Side-chain substitutions in a nanobody against a STAS/SEC14 domain protein

The target is a STAS/SEC14 domain-containing protein from an Anaerolineae bacterium, or possibly one domain of it. The site is a largely helical surface with adjoining loops, where aromatic and aliphatic side chains lie among several charged ones.

Target sequence: MFETLPESTENCIGFKVSGKVTAQDYEDLVPKLDEAIARYGKINLLVVFGDFEGWDGLDAAKADFAFGTHGYRQVEKAAFVGDKKWQEWMVKIMAPFTRHTEERFFGPDEMEAAWQWVLGQ

Starting nanobody, 118 residues: EVQLVESGGGLVQPGGSLTLSCAASGFTVSDYIMAWYRQAPGKKRELVAAISFSGITDYMDSVKGRFTISRDNAKNSVYLQMNSLRAEDTAVYYCARIGYGGPGDISWGQGTLVTVSS

Computed backbone of the complex, before any changes:
């Protein structure tokens, strides 16, 4: 499930990822990101890994990958906040597919630094 | 039952070529990110190449231009073409299925040994 963070701005969108993410979760989130991209051209993301358990089946995994290869190309900066296992997974599995975005990983106690970085402060 | 069976490893001279094969059963290879990893003696297992659901590929920097991952959906198989082999490519190579559950959800084959030696 995705939960939008209250610190989000119109072009710097934060959300928390928890449980198994479904294809419906992407259908709810992606149009909001696409609207921001259409309005501002480029956006930044901040992603918090809560109790994230991965993707709920093939349709969810395809939805994540489809965003990663299309809309995500319009993401300049992405901050990932969470534990080391998801940082390692992102670097080892997904980074080859996401080189167009500047990606940075923060520990769970580094939320303020993550926001300062994606906001350009 | 998920099974990944690697083959095609062996002894080869520097500059030589090998083709590794991974025959998969119990799942459809195009439904997953499929990858080749390798593990040299005394080193951690590392990602070599990956191919996505849609056929998008990527590679570790040291093998770009020399290795090619490919997929044959009709044979439910994944391949690694390795050209211009170097001594540092010596390792056990593993076929992997990247599951949807993240770090703990990777299925591995038994591995095939590639030795690059004069």
């Amino acid at each position: 499930m995705f939960e939008t963070l209250p610190e989000s701005t119109e072009n710097c969108i934060g959300f928390k990822v928890s449980g198994k993410v479904t294809a419906q979760d992407y259908e709810d989130l992606v149009p909001k990101l696409d609207e921001a991209i259409a309005r501002y051209g480029k956006i930044n993301l901040l992603v918090v890994f809560g109790d994230f358990e991965g993707w709920d089946g093939l349709d969810a995994a395809k939805a994540d990958f489809a965003f990663g290869t299309h809309g995500y190309r319009q993401v300049e900066k992405a901050a990932f906040v969470g534990d080391k296992k998801w940082q390692e997974w992102m670097v080892k599995i997904m980074a080859p597919f996401t080189r167009h975005t500047e990606e940075r990983f923060f520990g769970p106690d580094e939320m303020e630094a993550a926001w300062q970085w994606v906001l350009g402060q | 039952e998920v099974q990944l069976v690697e083959s095609g490893g062996g002894l080869v001279q520097p500059g030589g070529s090998l083709t590794l094969s991974c025959a998969a059963s119990g799942f459809t290879v195009s439904d997953y990110i499929m990858a080749w990893y390798r593990q040299a003696p005394g080193k951690k297992r590392e990602l070599v190449a990956a191919i996505s659901f849609s056929g998008i590929t990527d590679y570790m920097d040291s093998v770009k231009g020399r290795f090619t991952i490919s997929r044959d959906n009709a044979k439910n198989s994944v391949y690694l073409q390795m050209n211009s082999l170097r001594a540092e490519d010596t390792a056990v190579y593993y076929c992997a299925r990247i599951g949807y559950g993240g770090p703990g959800d990777i299925s591995w084959g038994q591995g095939t040994l590639v030795t690059v030696s004069s």

All structures and outcomes here are computed, and none has been tested by experiment. Numbering is sequential along each chain and follows no antibody scheme. Every substitution is in the binder, and each variant is compared with its parent, the best design up to that point.

1. Q: In the binder's CDR2, Phe53 lies against target Leu58, Ala61, Lys62 and Phe65, and Ile56 against target Phe65 and Phe97. What is the predicted consequence of F53N/I56V for binding? A: It becomes much weaker. The variant has no reliable pose. Both substitutions remove nonpolar surface near target Phe65, a likely cost, though their effects cannot be separated.

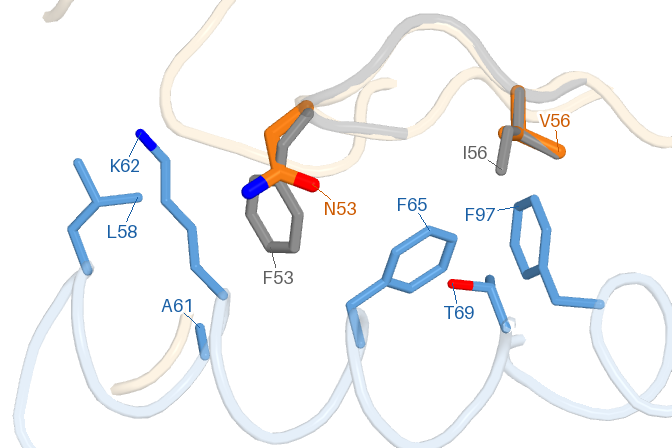
F53N/I56V is overlaid on the parent's pose near target Leu58, Phe65 and Phe97, with old side chains gray, new ones orange and target residues blue. The close-ups each come from a single predicted structure, whose polar contacts are dashed; the discussion ignores those that don't recur across predictions.

2. Q: Binder Gly101, in CDR3, grazes target Glu53, Gly54 and Trp86. True or false: relative to the parent, G101T is predicted to favor binding. A: False; it is predicted to disfavor binding. The new contacts are uncertain, but the loop may need glycine's small size or backbone freedom.

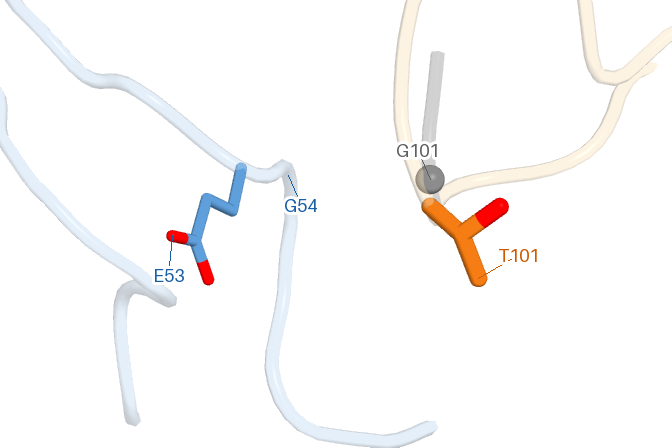
G101T is shown beside target Glu53 and Gly54.

3. Q: Binder Tyr100, in CDR3, forms a backbone-to-backbone hydrogen bond with target Trp55 and rests against Trp55, Gly57, Leu58 and Ala61. Binder Ile56 meets target Phe65 and Phe97. Is the modelled effect of I56G/Y100P on affinity enhancing, neutral or detrimental? A: Detrimental. No dependable pose emerges. Proline lacks an amide hydrogen and restricts the backbone, which could upset the pairing, while glycine gives up isoleucine's packing. Either may be responsible.

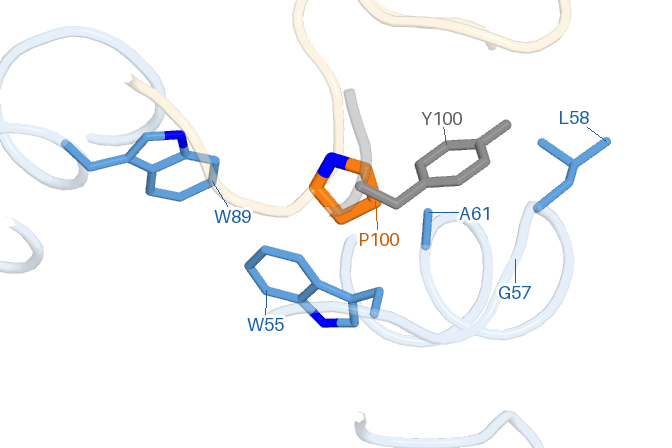
Y100P is overlaid on the parent's pose near target Trp55, Gly57, Leu58 and Ala61.

4. Q: Binder Thr57, in CDR2, has no consistent target contact, and Gly102, in CDR3, brushes target Trp86 and Trp89. Could you check whether T57G/G102D is predicted to bind better than the parent? A: No, it is the poorer predicted binder. Its placement is unresolved. A carboxylate may be unwelcome beside the tryptophans, or the new glycine may loosen CDR2.

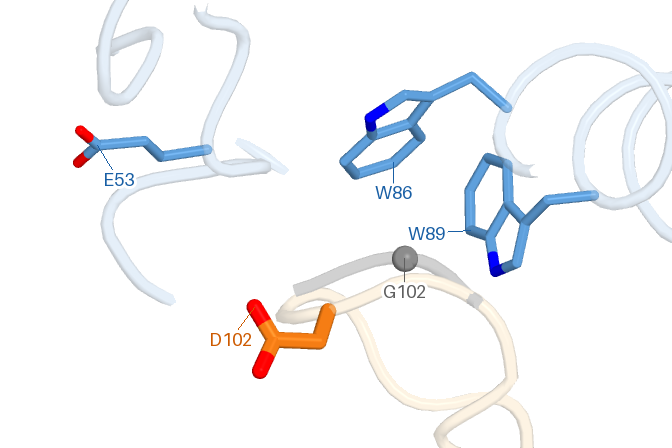
G102D is shown with target Glu53, Trp86 and Trp89.

5. Q: Binder Ala50, in CDR2, touches target Phe97. Does A50F represent an improvement in predicted binding? A: No, a regression. The complex cannot be placed with confidence. Aromatic rings often pair well, but a space that accepts a methyl group may be too tight for a ring.

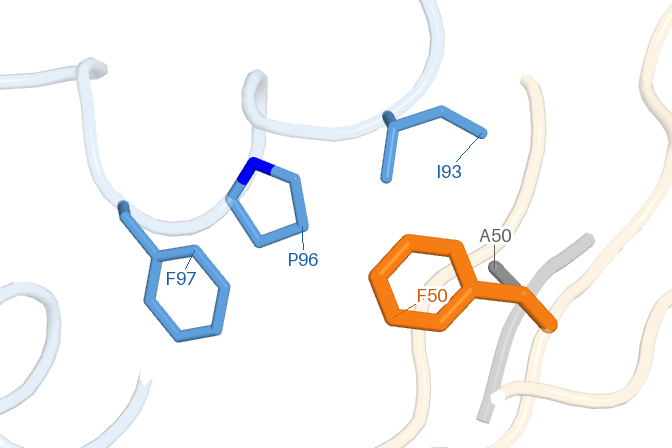
A50F is shown with target Ile93, Pro96 and Phe97.

6. Q: Binder Asp58, in CDR2, touches target Pro96 and forms a salt bridge with target Arg99. Binder Ile98, in CDR3, contacts target Ile93. What does D58N/I98M do to predicted binding? A: It becomes stronger, and this variant is now the parent. Binder Asn58 gives up the salt bridge, hydrogen-bonds to the backbone of target Pro96 and lies against Pro96 and Phe97. Binder Met98 reaches target Trp89 as well as Ile93. The amide's donor group and methionine's flexible reach could each help; this pair alone cannot say which does.

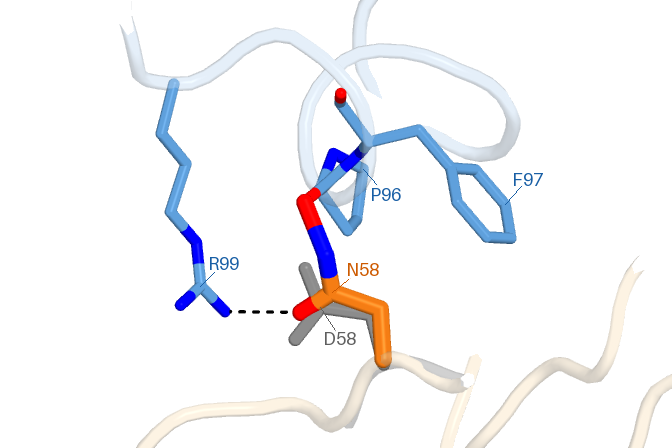
D58N is shown with target Pro96, Phe97 and Arg99.

7. Q: Binder Phe53 now contacts target Leu58, Ala61 and Phe65, while binder Tyr100 keeps its backbone bond to target Trp55 and its nearby packing. True or false: F53W/Y100W is expected to favor binding. A: False; it is expected to disfavor binding strongly. There is no trustworthy pose. Both positions face target Leu58 and Ala61, so two larger rings may crowd the same patch.

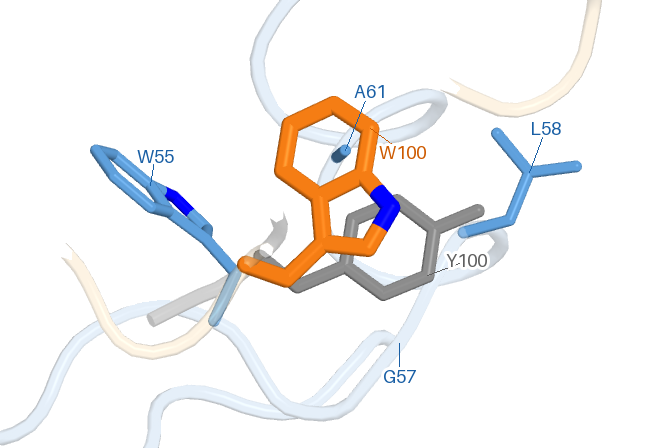
Y100W is shown with target Trp55, Gly57, Leu58 and Ala61.

8. Q: Binder Phe53 sits against target Leu58, Ala61 and Phe65, and binder Asn58 bonds to the backbone of target Pro96. Classify the computed effect of F53H/N58L on affinity: enhancing, neutral or detrimental? A: Strongly detrimental. The geometry is uncertain, but histidine is more polar than phenylalanine and leucine's side chain cannot hydrogen-bond, so both are plausible causes.

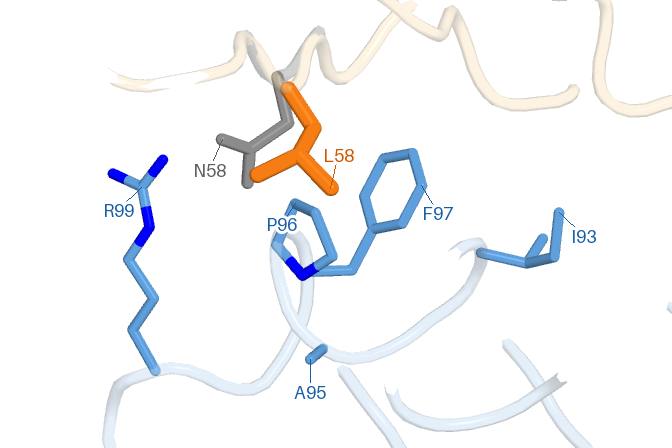
N58L is overlaid on the parent's pose near target Pro96, Phe97 and Arg99.

9. Q: N58D restores aspartate where binder Asn58 touches target Pro96 and Phe97 and bonds to the Pro96 backbone. Would you check whether this version is a better predicted binder than the parent? A: No, it is a far poorer one. No reliable pose is found. Because binder Met98 stays, this variant isolates the value of Asn58 in the parent. A neutral hydrogen-bond donor probably suits this spot better than a carboxylate, even with target Arg99 nearby.

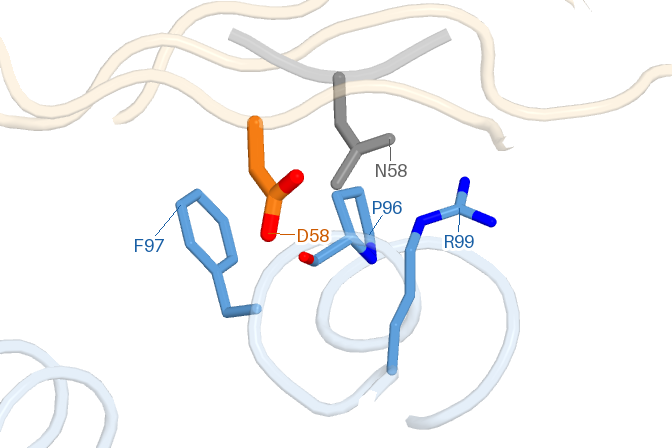
N58D is shown with target Pro96, Phe97 and Arg99.

10. Q: In the binder's CDR3, Pro103 nestles against target Lys85, Trp86 and Trp89, and binder Gly102 skims the two tryptophans. Does G102T/P103F improve modelled binding? A: No, it is a large regression. The new contacts cannot be assigned. The glycine-proline pair may shape a turn that bulkier residues cannot reproduce.

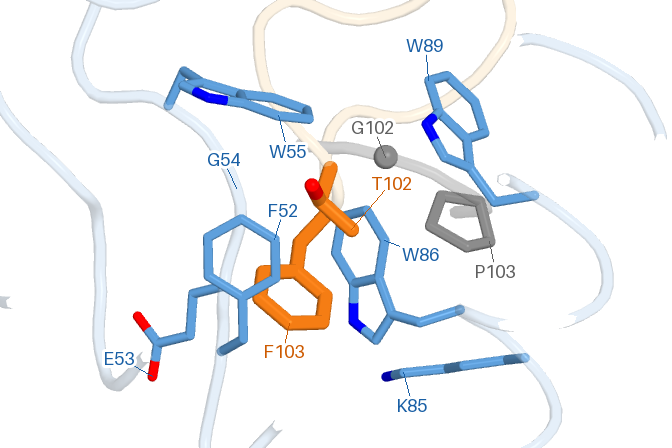
G102T/P103F is overlaid on the parent's pose near target Trp55, Lys85, Trp86 and Trp89.

11. Q: Binder Ser54, in CDR2, lightly touches target Phe65. What consequence is predicted for binding with S54D? A: Binding becomes weaker. The pose is unsettled, but a charge beside a nonpolar ring could lose hydration without gaining a partner.

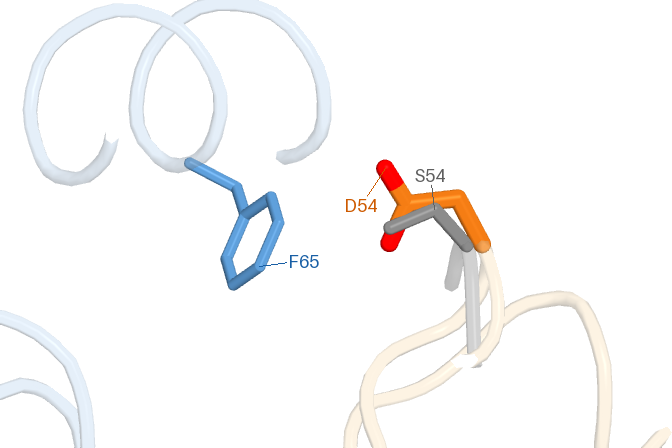
S54D is shown beside target Phe65.

12. Q: Binder Ser52, in CDR2, contacts target Phe65. True or false: S52L is predicted to favor binding. A: False; predicted binding is about the same, and the parent stays. Binder Leu52 reaches target Phe97 as well as Phe65, and binder Leu47 gains target Lys92, but binder Ala50 loses Phe97. Binder Ile56 trades target Phe65 for Pro96, and the hydrogen bond from binder Asn58 moves from the backbone of target Pro96 to that of Lys92. The gains and losses may cancel.

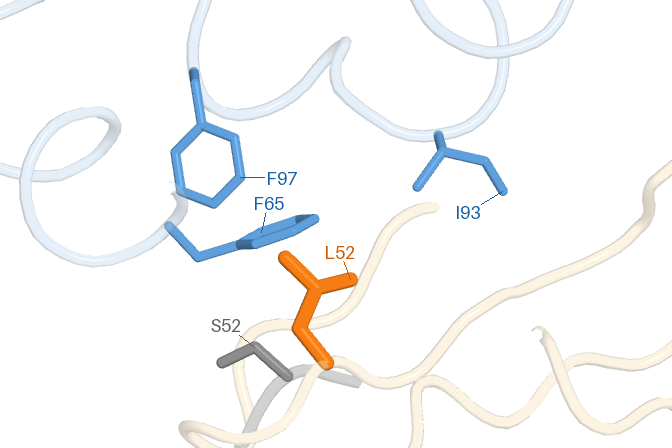
S52L is shown with target Phe65, Ile93 and Phe97.

13. Q: Binder Ile33, in CDR1, makes only glancing contact with target Phe65 and Met94. Is I33L enhancing, neutral or detrimental for predicted affinity? A: Strongly detrimental. No convincing pose results, and such faint contacts do not explain the loss. Isoleucine's branching near the backbone may support the neighboring loops.

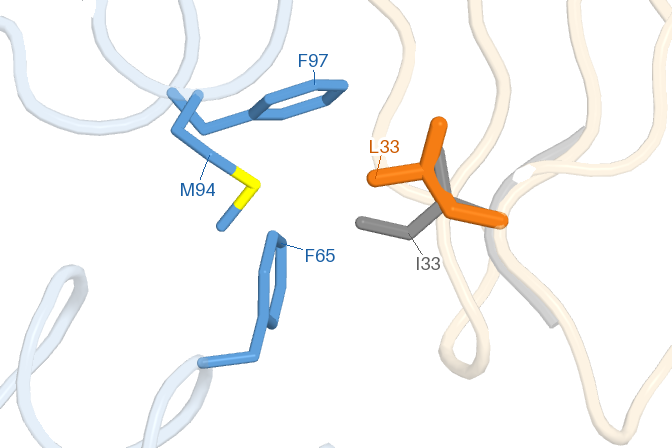
I33L is shown with target Phe65, Met94 and Phe97.

14. Q: Binder Met98 lies against target Trp89 and Ile93, while binder Ile33 just reaches target Phe65 and Met94. Please check: is I33L/M98L expected to bind better than the parent? A: No, it is expected to bind far more poorly. Its placement is uncertain. I33L is very costly by itself, so little can be concluded about leucine at binder position 98.

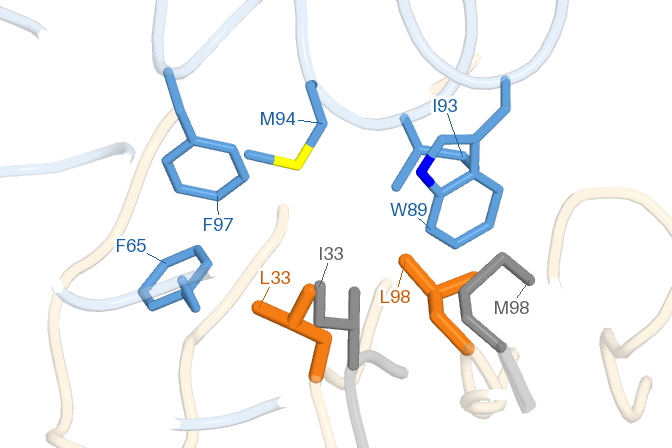
I33L/M98L is shown with target Phe65, Trp89, Ile93 and Met94.

15. Q: Binder Asp31, in CDR1, touches target Leu58, and binder Tyr100 covers target Trp55, Gly57, Leu58 and Ala61. Does D31L/Y100R represent an improvement in computed binding? A: No, a large regression. No dependable contacts emerge. Arginine could in principle keep the backbone bond, but its charged chain may replace the ring poorly on this nonpolar patch. D31L may also contribute.

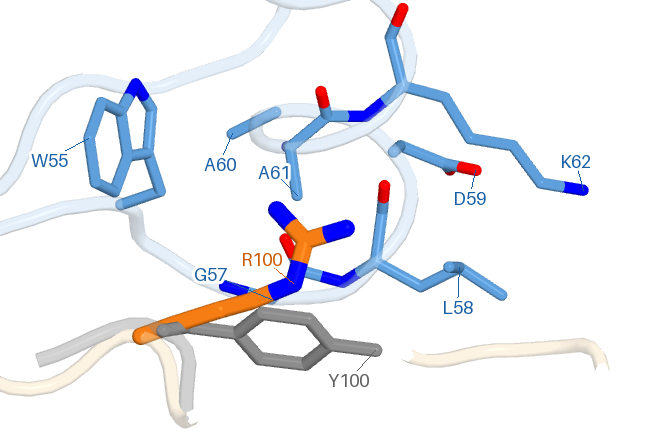
Y100R is overlaid on the parent's pose near target Trp55, Leu58, Asp59 and Ala61.

16. Q: The parent still has Ser52 against target Phe65. What consequence does S52Y have for predicted binding? A: It becomes much stronger, and this variant is the new parent. Binder Tyr52 spans target Phe65, Ile93, Pro96 and Phe97 and hydrogen-bonds to the Ile93 backbone. Binder Ala50 and Asn58 lose contact with target Phe97, and Asn58 loses its bond to target Pro96. The ring appears to fill a nonpolar hollow while its hydroxyl finds a polar partner, which probably outweighs those losses.

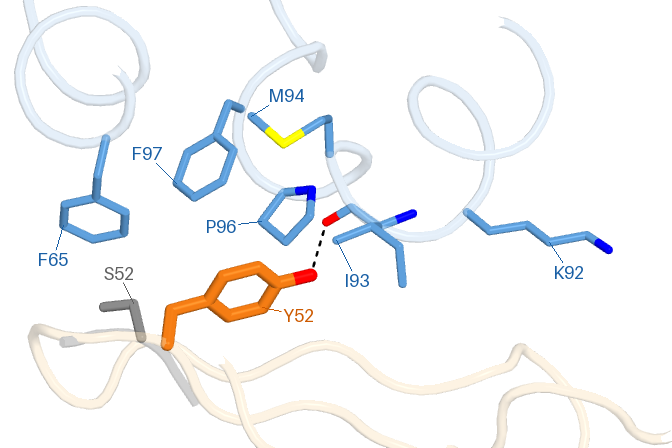
S52Y is shown with target Phe65, Ile93, Pro96 and Phe97.

17. Q: Binder Asp31 touches target Leu58, and binder Tyr52 contacts target Phe65, Ile93, Pro96 and Phe97. True or false: D31Y/Y52M is predicted to favor binding. A: False; it is predicted to disfavor binding strongly. Binder Tyr31 still meets target Leu58. Binder Met52 keeps target Ile93, Pro96 and Phe97 but loses Phe65 and the hydrogen bond to Ile93. New contacts, from binder Ile33 to target Ile93 and from binder Ile56 to target Pro96 and Phe97, do not compensate. Losing Tyr52 is a likely cause, although D31Y cannot be excluded.

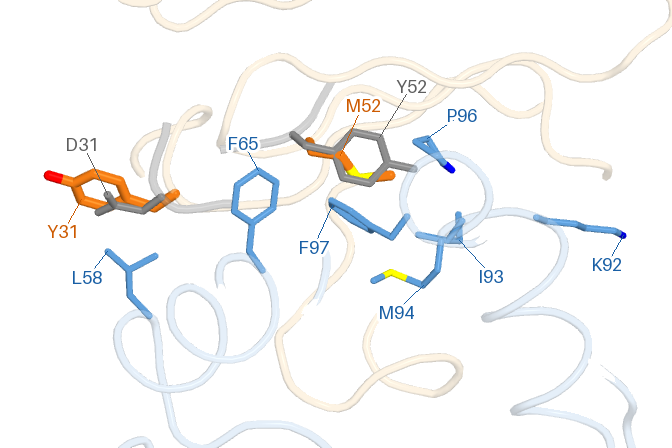
D31Y/Y52M is shown with target Leu58, Phe65, Ile93, Pro96 and Phe97.

18. Q: Binder Gly99, in CDR3, grazes target Trp89. Classify the modelled effect of G99L on affinity: enhancing, neutral or detrimental? A: Strongly detrimental. The variant has no clear pose. A leucine may crowd or reshape the loop between binder Met98 and Tyr100, both of which contact the target.

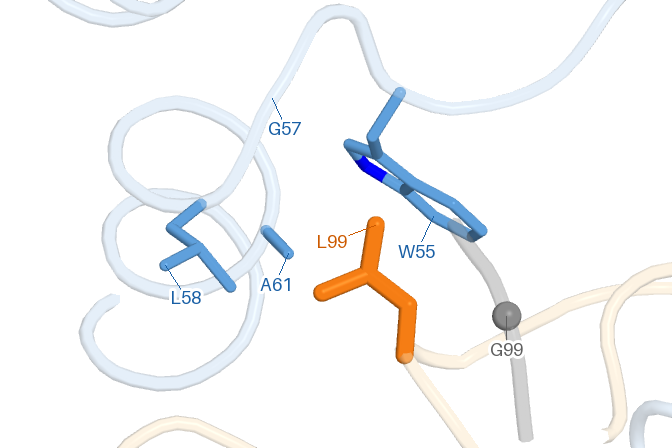
G99L is shown with target Trp55, Gly57, Leu58 and Ala61.

19. Q: Binder Asp31 contacts target Leu58, and binder Ile56 contacts target Phe65. Could you check whether D31S/I56P is a better predicted binder than the parent? A: No, it is a poorer one. Binder Ser31 retains target Leu58, but binder Pro56 only brushes Phe65. Binder Tyr52 also loses target Pro96, and binder Ser54 loses target Phe65. These losses suggest that proline distorts CDR2, though neither substitution is tested alone.

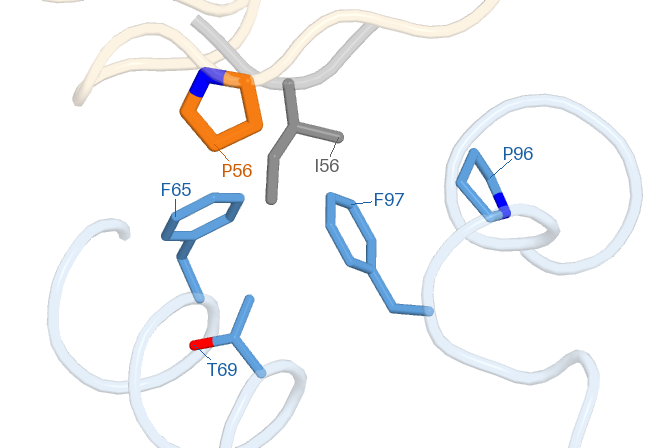
I56P is shown with target Phe65, Thr69, Pro96 and Phe97.

The best design overall is variant 16, which carries S52Y/D58N/I98M. It is predicted to bind far better than the starting design, and its interface is modelled with moderate confidence.

Final sequence: EVQLVESGGGLVQPGGSLTLSCAASGFTVSDYIMAWYRQAPGKKRELVAAIYFSGITNYMDSVKGRFTISRDNAKNSVYLQMNSLRAEDTAVYYCARMGYGGPGDISWGQGTLVTVSS

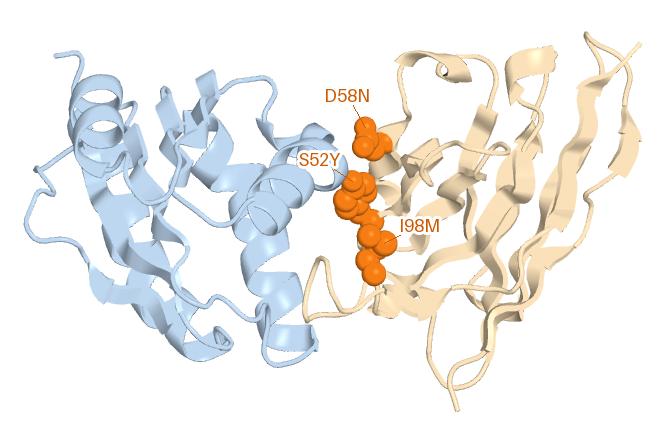
The final complex is shown with the target pale blue, the binder pale orange and the S52Y/D58N/I98M side chains as orange spheres.

The predictions favor a binder that covers this target's nonpolar surface and hydrogen-bonds to its backbone. In CDR2, the clearest preference is for Tyr52, whose ring and hydroxyl suit the patch formed by target Phe65, Ile93, Pro96 and Phe97; leucine there brings no gain. Binder position 58 favors asparagine over aspartate, a comparison made before Tyr52 is present. In the final model, Asn58 bonds to the backbone of target Lys92 and touches Pro96. Binder Phe53, Ser54 and Ile56 complete the cover of target Phe65, and framework Leu47 meets target Lys92 and Ile93.

In CDR3, the favored design keeps aromatic Tyr100, paired with the backbone of target Trp55, and Pro103, set against target Lys85, Trp86 and Trp89. Binder Met98 gives nonpolar contact with target Trp89 and Ile93, though no benefit of its own is established. The predictions argue against bulk at binder Ala50, Gly99 and Gly101, against aspartate at binder positions 54 and 58, and against even leucine in place of Ile33. Less certainly, because the evidence comes from paired substitutions, they also disfavor replacing binder Phe53, Ile56, Tyr100, Gly102 or Pro103.